Mutating a minibinder against a Bacteroidota DUF4440 domain-containing protein

Target sequence: MNSFFTCALILLFGLTITAQEDVDFAAIRAAILKQQADWNNGDIPAFMEVYWKSENLQFIGANGVTKGWQQTLDNYKRRYPDRDAMGQLTFGIVSMEKLSKKSVFLVGTWDLKRKNDAPGGYFILIWKKIKGQWVISADHTSART

Starting binder sequence: DNESEEEFNREISRMIRILVRIAPSIVRKLAKSGKMNDKVYKLIGKLVSAIKKLFKAKKNGGSQDTIAKLIVKVVALLQQLQDFLDDDDDDDDD

A model of the two together, with the target as the first chain:
Amino acid sequence: MNSFFTCALILLFGLTITAQEDVDFAAIRAAILKQQADWNNGDIPAFMEVYWKSENLQFIGANGVTKGWQQTLDNYKRRYPDRDAMGQLTFGIVSMEKLSKKSVFLVGTWDLKRKNDAPGGYFILIWKKIKGQWVISADHTSART
Amino acid sequence: DNESEEEFNREISRMIRILVRIAPSIVRKLAKSGKMNDKVYKLIGKLVSAIKKLFKAKKNGGSQDTIAKLIVKVVALLQQLQDFLDDDDDDDDD
Repeated sequence: MNSFFTCALILLFGLTITAQEDVDFAAIRAAILKQQADWNNGDIPAFMEVYWKSENLQFIGANGVTKGWQQTLDNYKRRYPDRDAMGQLTFGIVSMEKLSKKSVFLVGTWDLKRKNDAPGGYFILIWKKIKGQWVISADHTSART
Repeated sequence: DNESEEEFNREISRMIRILVRIAPSIVRKLAKSGKMNDKVYKLIGKLVSAIKKLFKAKKNGGSQDTIAKLIVKVVALLQQLQDFLDDDDDDDDD
């Protein structure tokens, strides 16, 4: 009885592993990996390249919705004015789900390591494939207590 | 920061394992479907070159930035090759 239940759970996680082998999921993983490296190199403009360069980009945080790529970039520069504020970023991917051929829902984690604290939390992303490129069209990020 | 570096290296290893599985599968499907035209052969050549650079960079202790850029390049080439398999109505206006 427990062996069959365990096998069923492995099959469900096997579906998650198969999703990782999808070329589209590989592209999204690679984009997140590079975005993390760009942040840790102190390059906020490069970090922003994965975001949809559009007035319709939505970034949602504790203070509301920011519309547009440029405003989101400007907000990141204001919030993280130097290397100490930026810290060392680590992303984690909790799950990815194809919503359609050209859209993906992603749940992830973020953690910053700074000299005096280690903030972190969760985010969700809506990815769209636009002209052959996967970009973030909506981002909702929250912080842990 | 040994924890951050170790976690990045684990993700690099995950990506390499994914790429090693996907790349031969896509090339095999292209060959089996009769879609090995000159454009595809050129892309495969670029793919092989990028994979060699990625493995060399990893072996030689390349920076996280260098390795991440190479992974993105390999994935972009794989995406282009996959498009040949999935293309019933190609919107590529090149």

The binder starts with helices 1 and 3 laid against a target helix that presents Val23, Ala26, Ala27, Ala30 and Leu33, bordered by the charged Asp24, Arg29, Lys34 and Asp38. All structures and outcomes here are computed, and none has been checked by experiment. Every mutation is in the binder, and the residues it is said to contact are the target's. Each mutant is made from, and compared with, the reference: the best design so far.

1. E7R + A76S. Glu7 rests against target Thr90, while Ala76 has no steady partner. The pair is expected to make little difference, and the reference stays. Arg7 still lies on Thr90 and Ser76 finds nothing to touch, which suggests that this contact is indifferent to the sign of the charge.

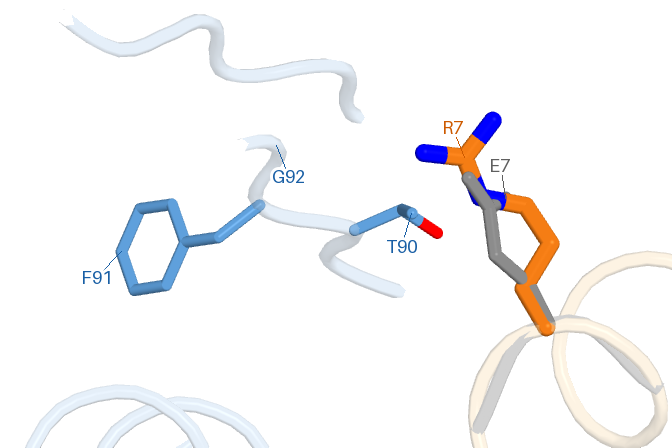
E7R beside target Thr90, Phe91 and Gly92, with the old side chain overlaid in gray, the new one in orange and target residues in blue. The close-ups each come from a single predicted structure, whose polar contacts are dashed; the description keeps to bonds found in a majority of the models.

2. R14K + M15F + V75F. Arg14 sits near the like-charged target Arg29, Met15 covers Ala26 and Arg29, and Val75 spans Ala26, Ala27 and Ala30. This mutant is expected to hurt badly and is dropped. Lys14 has no steady contact, Phe15 lies over Arg29, Ala30 and Leu33, and Phe75 keeps only Ala26. Binder Glu11 also loses its salt bridge to target Arg29. Two rigid rings may be too bulky for this alanine-rich surface.

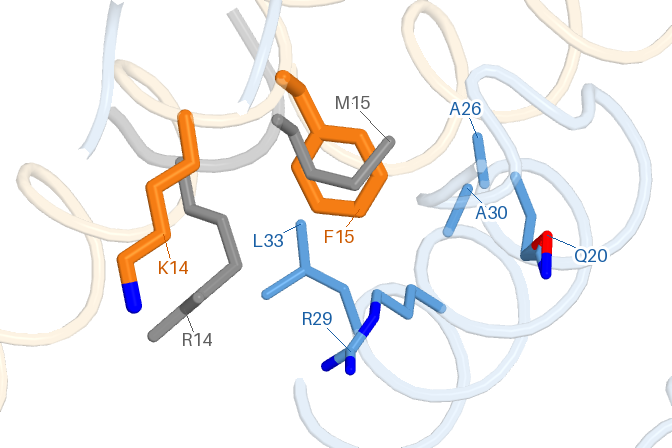
M15F and R14K with target Ala26, Arg29, Ala30 and Leu33.

3. F8W + A76S + Q79L. Phe8 leans on target Leu33, Ala76 has no steady contact, and Gln79 touches Val23 while hydrogen bonding to Asp24. The combination is expected to help and becomes the reference. Trp8 reaches Ala37 as well as Leu33, and Leu79 trades the hydrogen bond for packing against Val23, Ala27 and Trp134. Binder Met15 gains Leu33, although Arg21 loses its salt bridge to target Glu21. More nonpolar burial at both ends of the site is the likely reason, with no way to divide the credit.

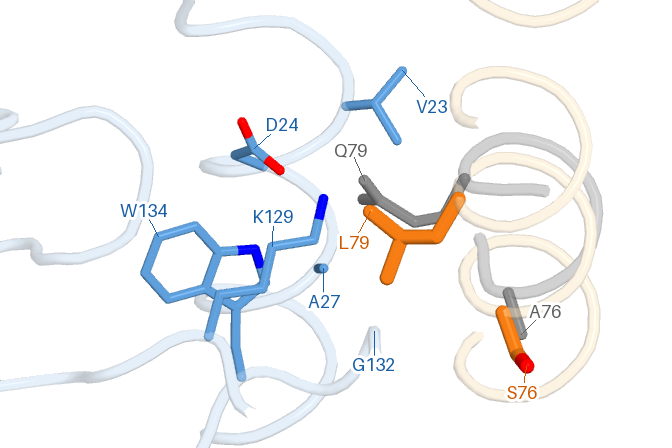
Q79L and A76S with target Val23, Asp24, Ala27 and Trp134.

4. S4A + E11V + L78I. Ser4 grazes target Gln88 and Thr90, Glu11 packs against Leu33, and Leu78 only brushes Val23. These mutations are expected to hurt considerably, so none is kept. Ala4 loses touch, Val11 stays on Leu33 and Ile78 settles against Val23, while binder Met15 comes off Leu33. The contact changes are small for such a loss. Both Val and Ile branch at the beta carbon, which may suit these helical positions poorly.

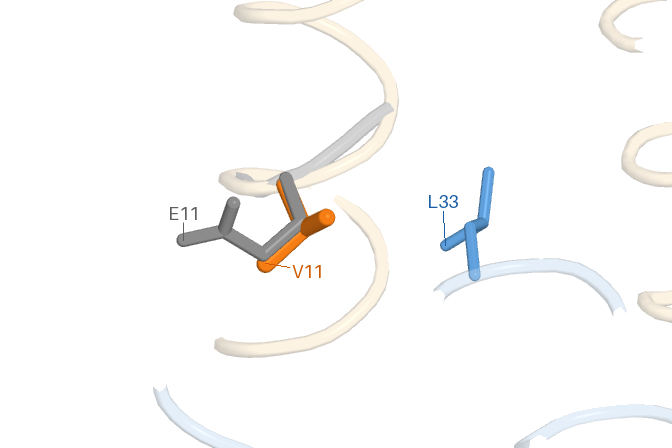
E11V beside target Leu33, with the old binder laid onto the new pose.

5. E7A + I12M + K69G. In the reference, these residues make only glancing contact with target Thr90, Leu33 and Lys34, respectively. No real change is expected, and the reference stands. Ala7, Met12 and Gly69 touch the same partners just as lightly, so the old side chains probably contribute little.

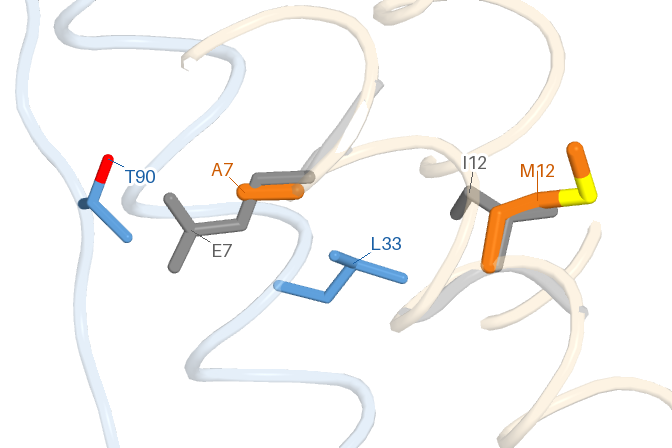
E7A and I12M with target Leu33 and Thr90, the two binders overlaid.

6. R14Q + M15Y + I26R. Arg14 lies against target Arg29, Met15 now spans Ala26, Arg29, Ala30 and Leu33, and Ile26 sits on Val23. The mutant is expected to hurt severely and is set aside. Tyr15 keeps all of methionine's partners and adds a hydrogen bond to the Ala26 backbone, Arg26 still meets Val23, and Gln14 loses contact. However, the pose shifts and binder Ile22 leaves Val23. The ring may fit only by moving the binder, and a charge beside Val23 could add to the cost.

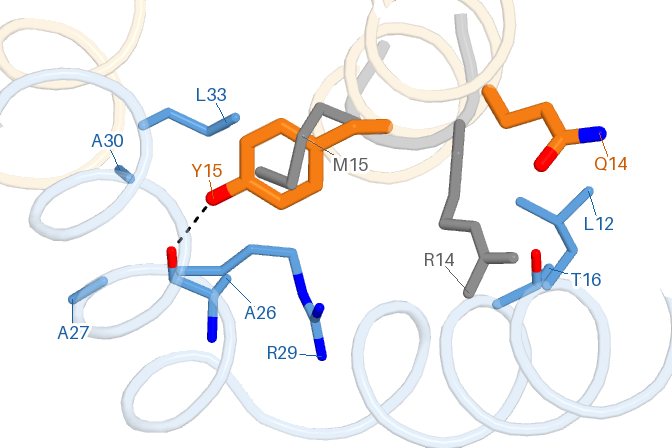
M15Y and R14Q with target Ala26, Arg29, Ala30 and Leu33, the old binder laid onto the new pose.

7. I22F + L79M + D92E. Ile22 contacts target Asp22 and Val23, Leu79 sits among Val23, Ala27 and Trp134, and Asp92 in the tail skims Lys102. Together the mutations are expected to hurt a great deal, and they are discarded. Phe22 adds Glu21, Met79 keeps leucine's partners, and Glu92 hydrogen bonds to the backbone of Lys131 and Gly132. Binder Ile26 loses Val23, hinting at crowding by the ring, but the contacts do not explain so large a drop.

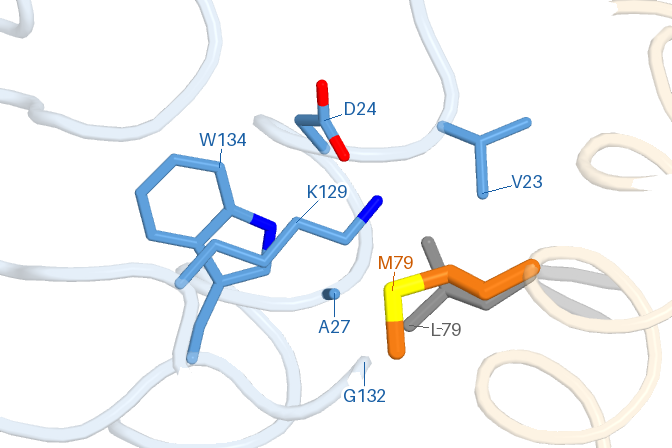
L79M with target Val23, Asp24, Ala27 and Trp134.

8. D65M + A68G. Asp65 is close to another carboxylate, target Asp38, and Ala68 rests on Lys34. The expected effect is neutral, leaving the reference in place. Met65 removes the charge repulsion and lies along Ala37, Asp38 and Asn41, while Gly68 retains only a light touch on Lys34. A gain and a loss may cancel, or both may be minor.

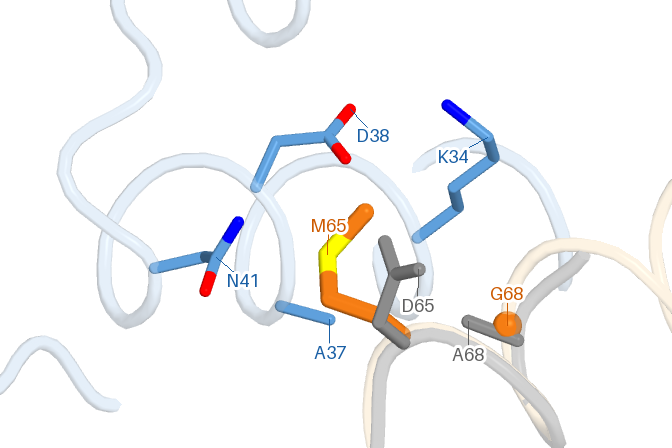
D65M and A68G with target Lys34, Ala37, Asp38 and Asn41.

9. M15Y + I18S + D65Y. Met15 covers target Ala26, Arg29, Ala30 and Leu33, Ile18 grazes Ala26 and Arg29, and Asp65 faces Asp38. This set is expected to hurt heavily and is not carried forward. Tyr15 holds only Ala26 and Ala30, Ser18 makes no steady contact, and Tyr65 skims Ala37, Asp38 and Asn41. The pose shifts, as it does in mutant 6, which makes their shared tyrosine at 15 the leading suspect.

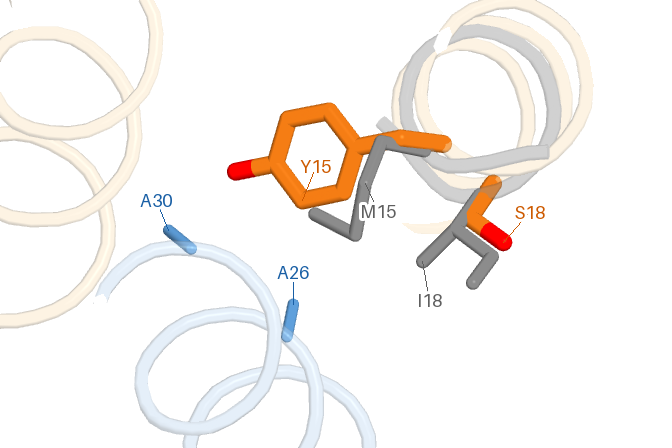
M15Y and I18S with target Ala26 and Ala30, the two binders overlaid.

10. E11Q + K69N. Glu11 lies on target Leu33, and Lys69 just reaches Lys34. The pair is expected to help, and it gives the new reference. Gln11 keeps Leu33 and forms hydrogen bonds to Gln36 and the backbone of Phe91, while Asn69 hydrogen bonds to Lys34. An amide can donate hydrogen bonds as well as accept them, which a carboxylate cannot, and this probably lets Gln11 bridge the target's helix and strand. Asn69 also removes a positive charge near Lys34, so either mutation may contribute.

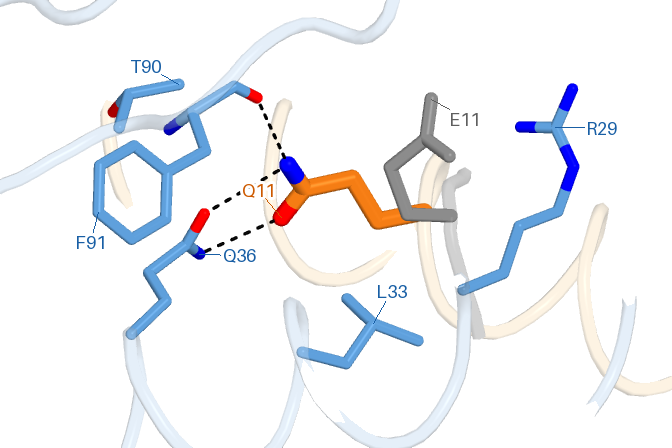
E11Q with target Leu33, Gln36, Thr90 and Phe91.

11. D1P + Q11M + V72I. Asp1 brushes target Lys113, Gln11 bonds to Gln36 and Phe91 over Leu33, and Val72 packs against Ala30 and Lys34. The mutant is expected to hurt, so the reference is unchanged. Pro1 loses contact and Ile72 keeps valine's partners. Met11 retains Leu33 but neither hydrogen bond, and the bond from binder Asn69 to Lys34 also goes. Nonpolar packing at 11 apparently cannot stand in for the amide.

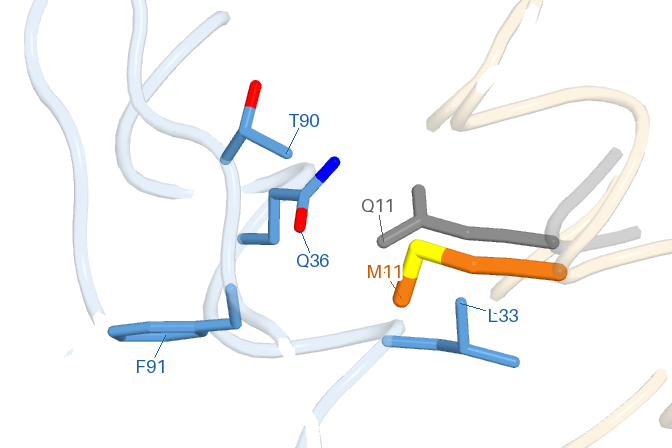
Q11M with target Leu33, Gln36, Thr90 and Phe91.

12. M15L + I22Q + V75A. Met15 stretches from target Ala26 to Leu33, Ile22 touches Glu21 and Val23, and Val75 covers Ala26, Ala27 and Ala30. These changes are expected to hurt greatly and are dropped. Leu15 falls short of Leu33, Gln22 keeps only Val23, and Ala75 only Ala27. Binder Gln11 loses its bond to Gln36 too. Thinning the packing at several places at once may loosen the interface, though no single mutation can be blamed.

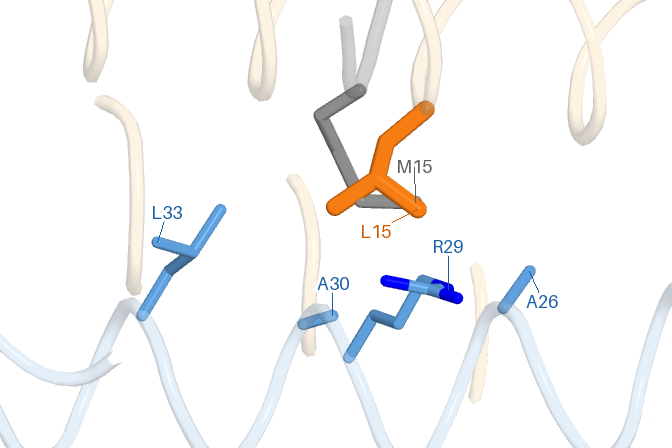
M15L with target Ala26, Arg29, Ala30 and Leu33.

13. D65K + A68G + V75A. Asp65 is still near target Asp38, Ala68 rests on Lys34, and Val75 covers the three alanines. This combination is expected to help and takes over as the reference. Lys65 lightly touches Ala37 and Asn41, Gly68 grazes Lys34, and Ala75 meets only Ala27. Binder Gln64 gains Ala37 and Ile71 gains Leu33, although Asn69 loses its hydrogen bond. Smaller side chains may let helix 3 settle closer, with the repulsion at 65 also gone. Since A68G is part of neutral mutant 8 and V75A of unfavorable mutant 12, their value seems to depend on the accompanying changes.

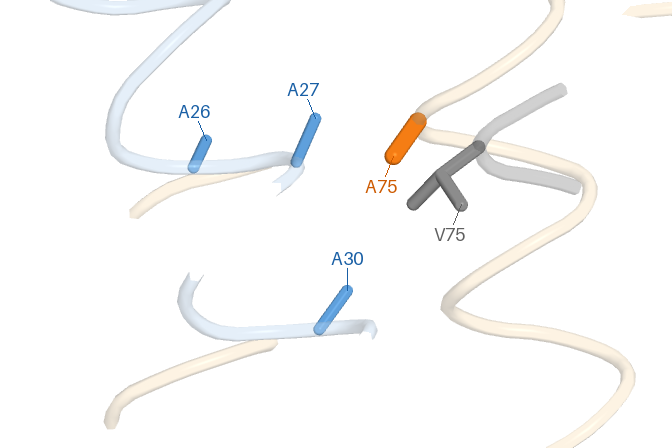
V75A with target Ala26, Ala27 and Ala30.

14. R14Q + M15D + D91Q. Arg14 neighbors target Arg29, Met15 covers the middle of the site, and Asp91 forms a salt bridge with Lys101. The mutant is expected to hurt sharply and is rejected. Neither new glutamine has a steady contact. Asp15 pairs with Arg29 and keeps Ala26, but gives up Ala30 and Leu33. The pose shifts, taking binder Trp8 off Ala37 and Gln11 off Leu33 and Gln36. A salt bridge appears a poor exchange for methionine's nonpolar cover.

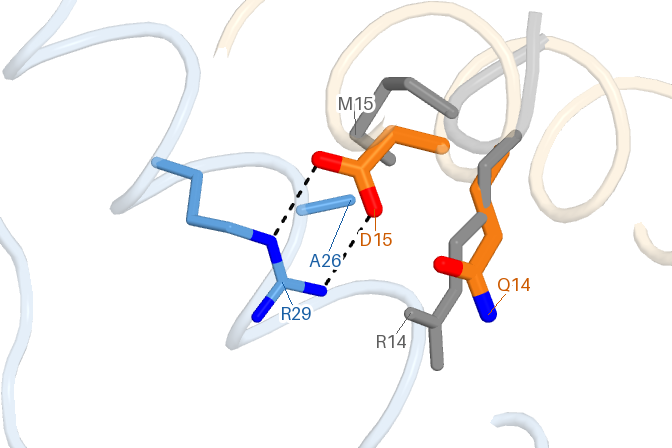
M15D and R14Q with target Ala26 and Arg29, the old binder laid onto the new pose.

15. Q11I + Q82I + D86H. Gln11 engages target Leu33, Gln36 and Phe91, Gln82 lies on Val23, and Asp86 skims Lys101. The set is expected to hurt badly, and the reference stays. The mutant cannot be placed on the target with any confidence, so its contacts are unknown. Isoleucine cannot make the side-chain hydrogen bonds of Gln11, and its branching recalls Val11 in mutant 4, but the other mutations may share the blame.

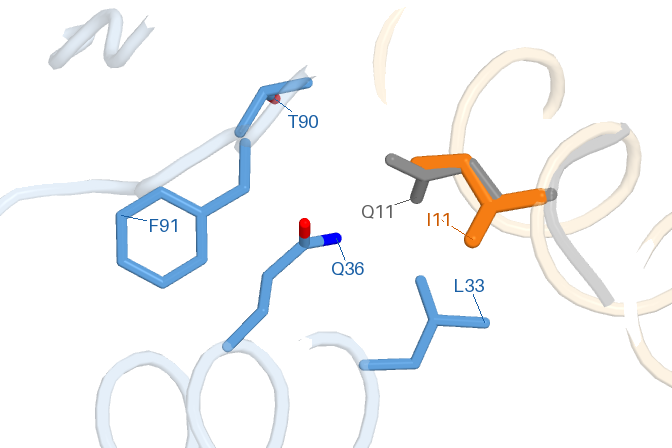
Q11I laid onto the earlier design's pose, with target Leu33, Gln36, Thr90 and Phe91.

16. R14N + Q82R. Arg14 sits by target Arg29, and Gln82 rests on Val23. This pair is expected to neither help nor hurt, and it is not adopted. Asn14 removes the like-charge pairing and only grazes Arg29. Arg82 keeps Val23 and forms a salt bridge with Asp24, but approaches the positive Lys129, which may offset the gain. Arginine at 14 looks dispensable, so its loss is unlikely to be the main problem in mutants 2, 6 and 14.

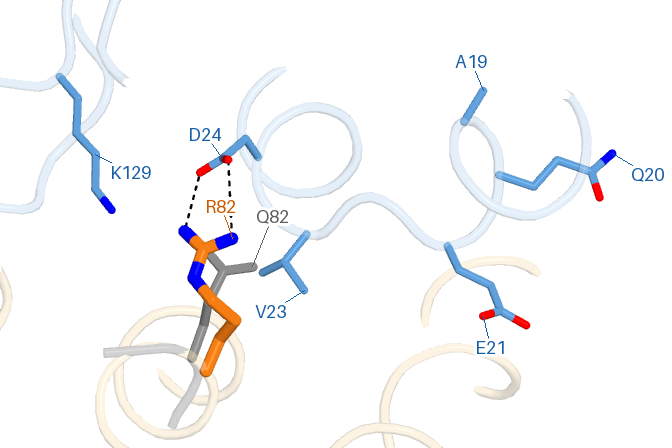
Q82R with target Val23, Asp24 and Lys129.

17. M15T + I18W + D93T. Met15 contacts target Ala26, Arg29, Ala30 and Leu33, Ile18 brushes Ala26 and Arg29, and Asp93 brushes Lys101 and Lys102. The mutations are expected to hurt and are left behind. Thr15 reaches only Ala30 and Thr93 nothing steady, while Trp18 spreads over Ala19, Glu21, Phe25, Ala26 and Arg29. Binder Gln11 loses both hydrogen bonds. The broad new surface at the edge seemingly fails to repay these losses nearer the center.

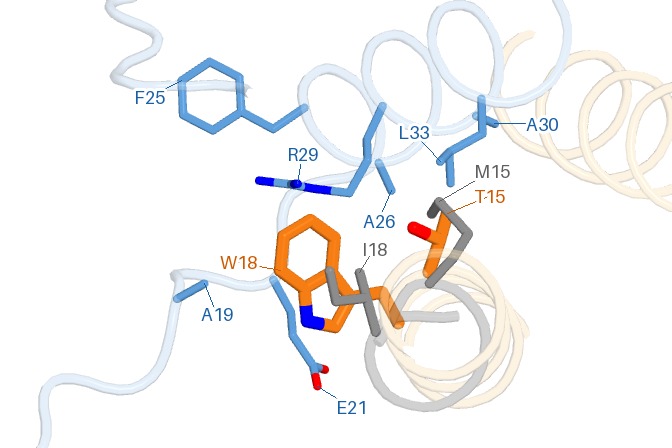
I18W and M15T with target Glu21, Phe25, Ala26, Arg29 and Ala30.

18. D1I + Q64N + K65F. Asp1 grazes target Lys113, Gln64 packs against Ala37, and Lys65 lightly touches Ala37 and Asn41. This mutant is expected to hurt, and the reference holds. Ile1 has no steady partner, the shorter Asn64 only just reaches Ala37, and Phe65 skims Asp38 and Asn41. Binder Asn69 regains its bond to Lys34. Weaker packing on Ala37 and the loss of a positive charge near Asp38 are both plausible causes.

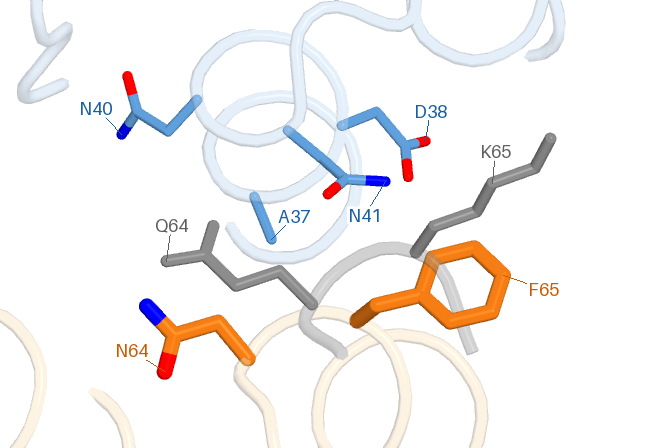
K65F and Q64N with target Ala37, Asp38, Asn40 and Asn41.

The best design overall is mutant 13, which carries F8W + E11Q + D65K + A68G + K69N + V75A + A76S + Q79L. It is predicted to be far better than the start, and its interface is modelled with confidence.

Final binder sequence: DNESEEEWNRQISRMIRILVRIAPSIVRKLAKSGKMNDKVYKLIGKLVSAIKKLFKAKKNGGSQKTIGNLIVKVASLLLQLQDFLDDDDDDDDD

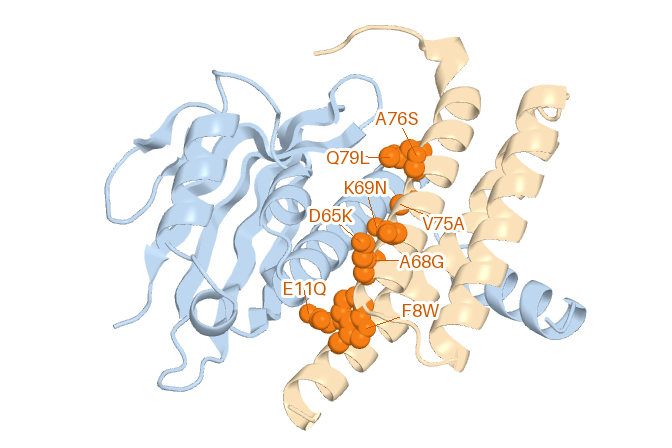
The final complex, with the target in pale blue, the binder in pale orange and the side chains that differ from the start as orange spheres.

The predictions favor a close nonpolar fit along the target helix from Val23 to Ala37, though no mutation is tested alone. On binder helix 1, they favor a large aromatic, Trp8, over target Leu33 and Ala37, and the long, flexible Met15 across Ala26, Arg29, Ala30 and Leu33. Position 11 does best with an amide that bonds to target Gln36 and the Phe91 backbone. Binder Ile22 and Ile26 give aliphatic cover to target Val23.

On helix 3, the favored arrangement has Leu79 against target Val23, Ala27 and Trp134, with Ile71 and Val72 around Ala30, and Gln64 on Ala37. It combines small residues at 68 and 75 with lysine at 65, where an aspartate would face target Asp38. Binder positions 7, 12 and 14 appear more tolerant.

The predictions argue against replacing Met15, since every mutant with Phe, Tyr, Leu, Asp or Thr there fares worse. They likewise disfavor nonpolar residues at 11 and, more tentatively, rings at 22 or 75. Extra contacts at the rim are not expected to compensate for disturbing the packing and hydrogen bonds around target Leu33.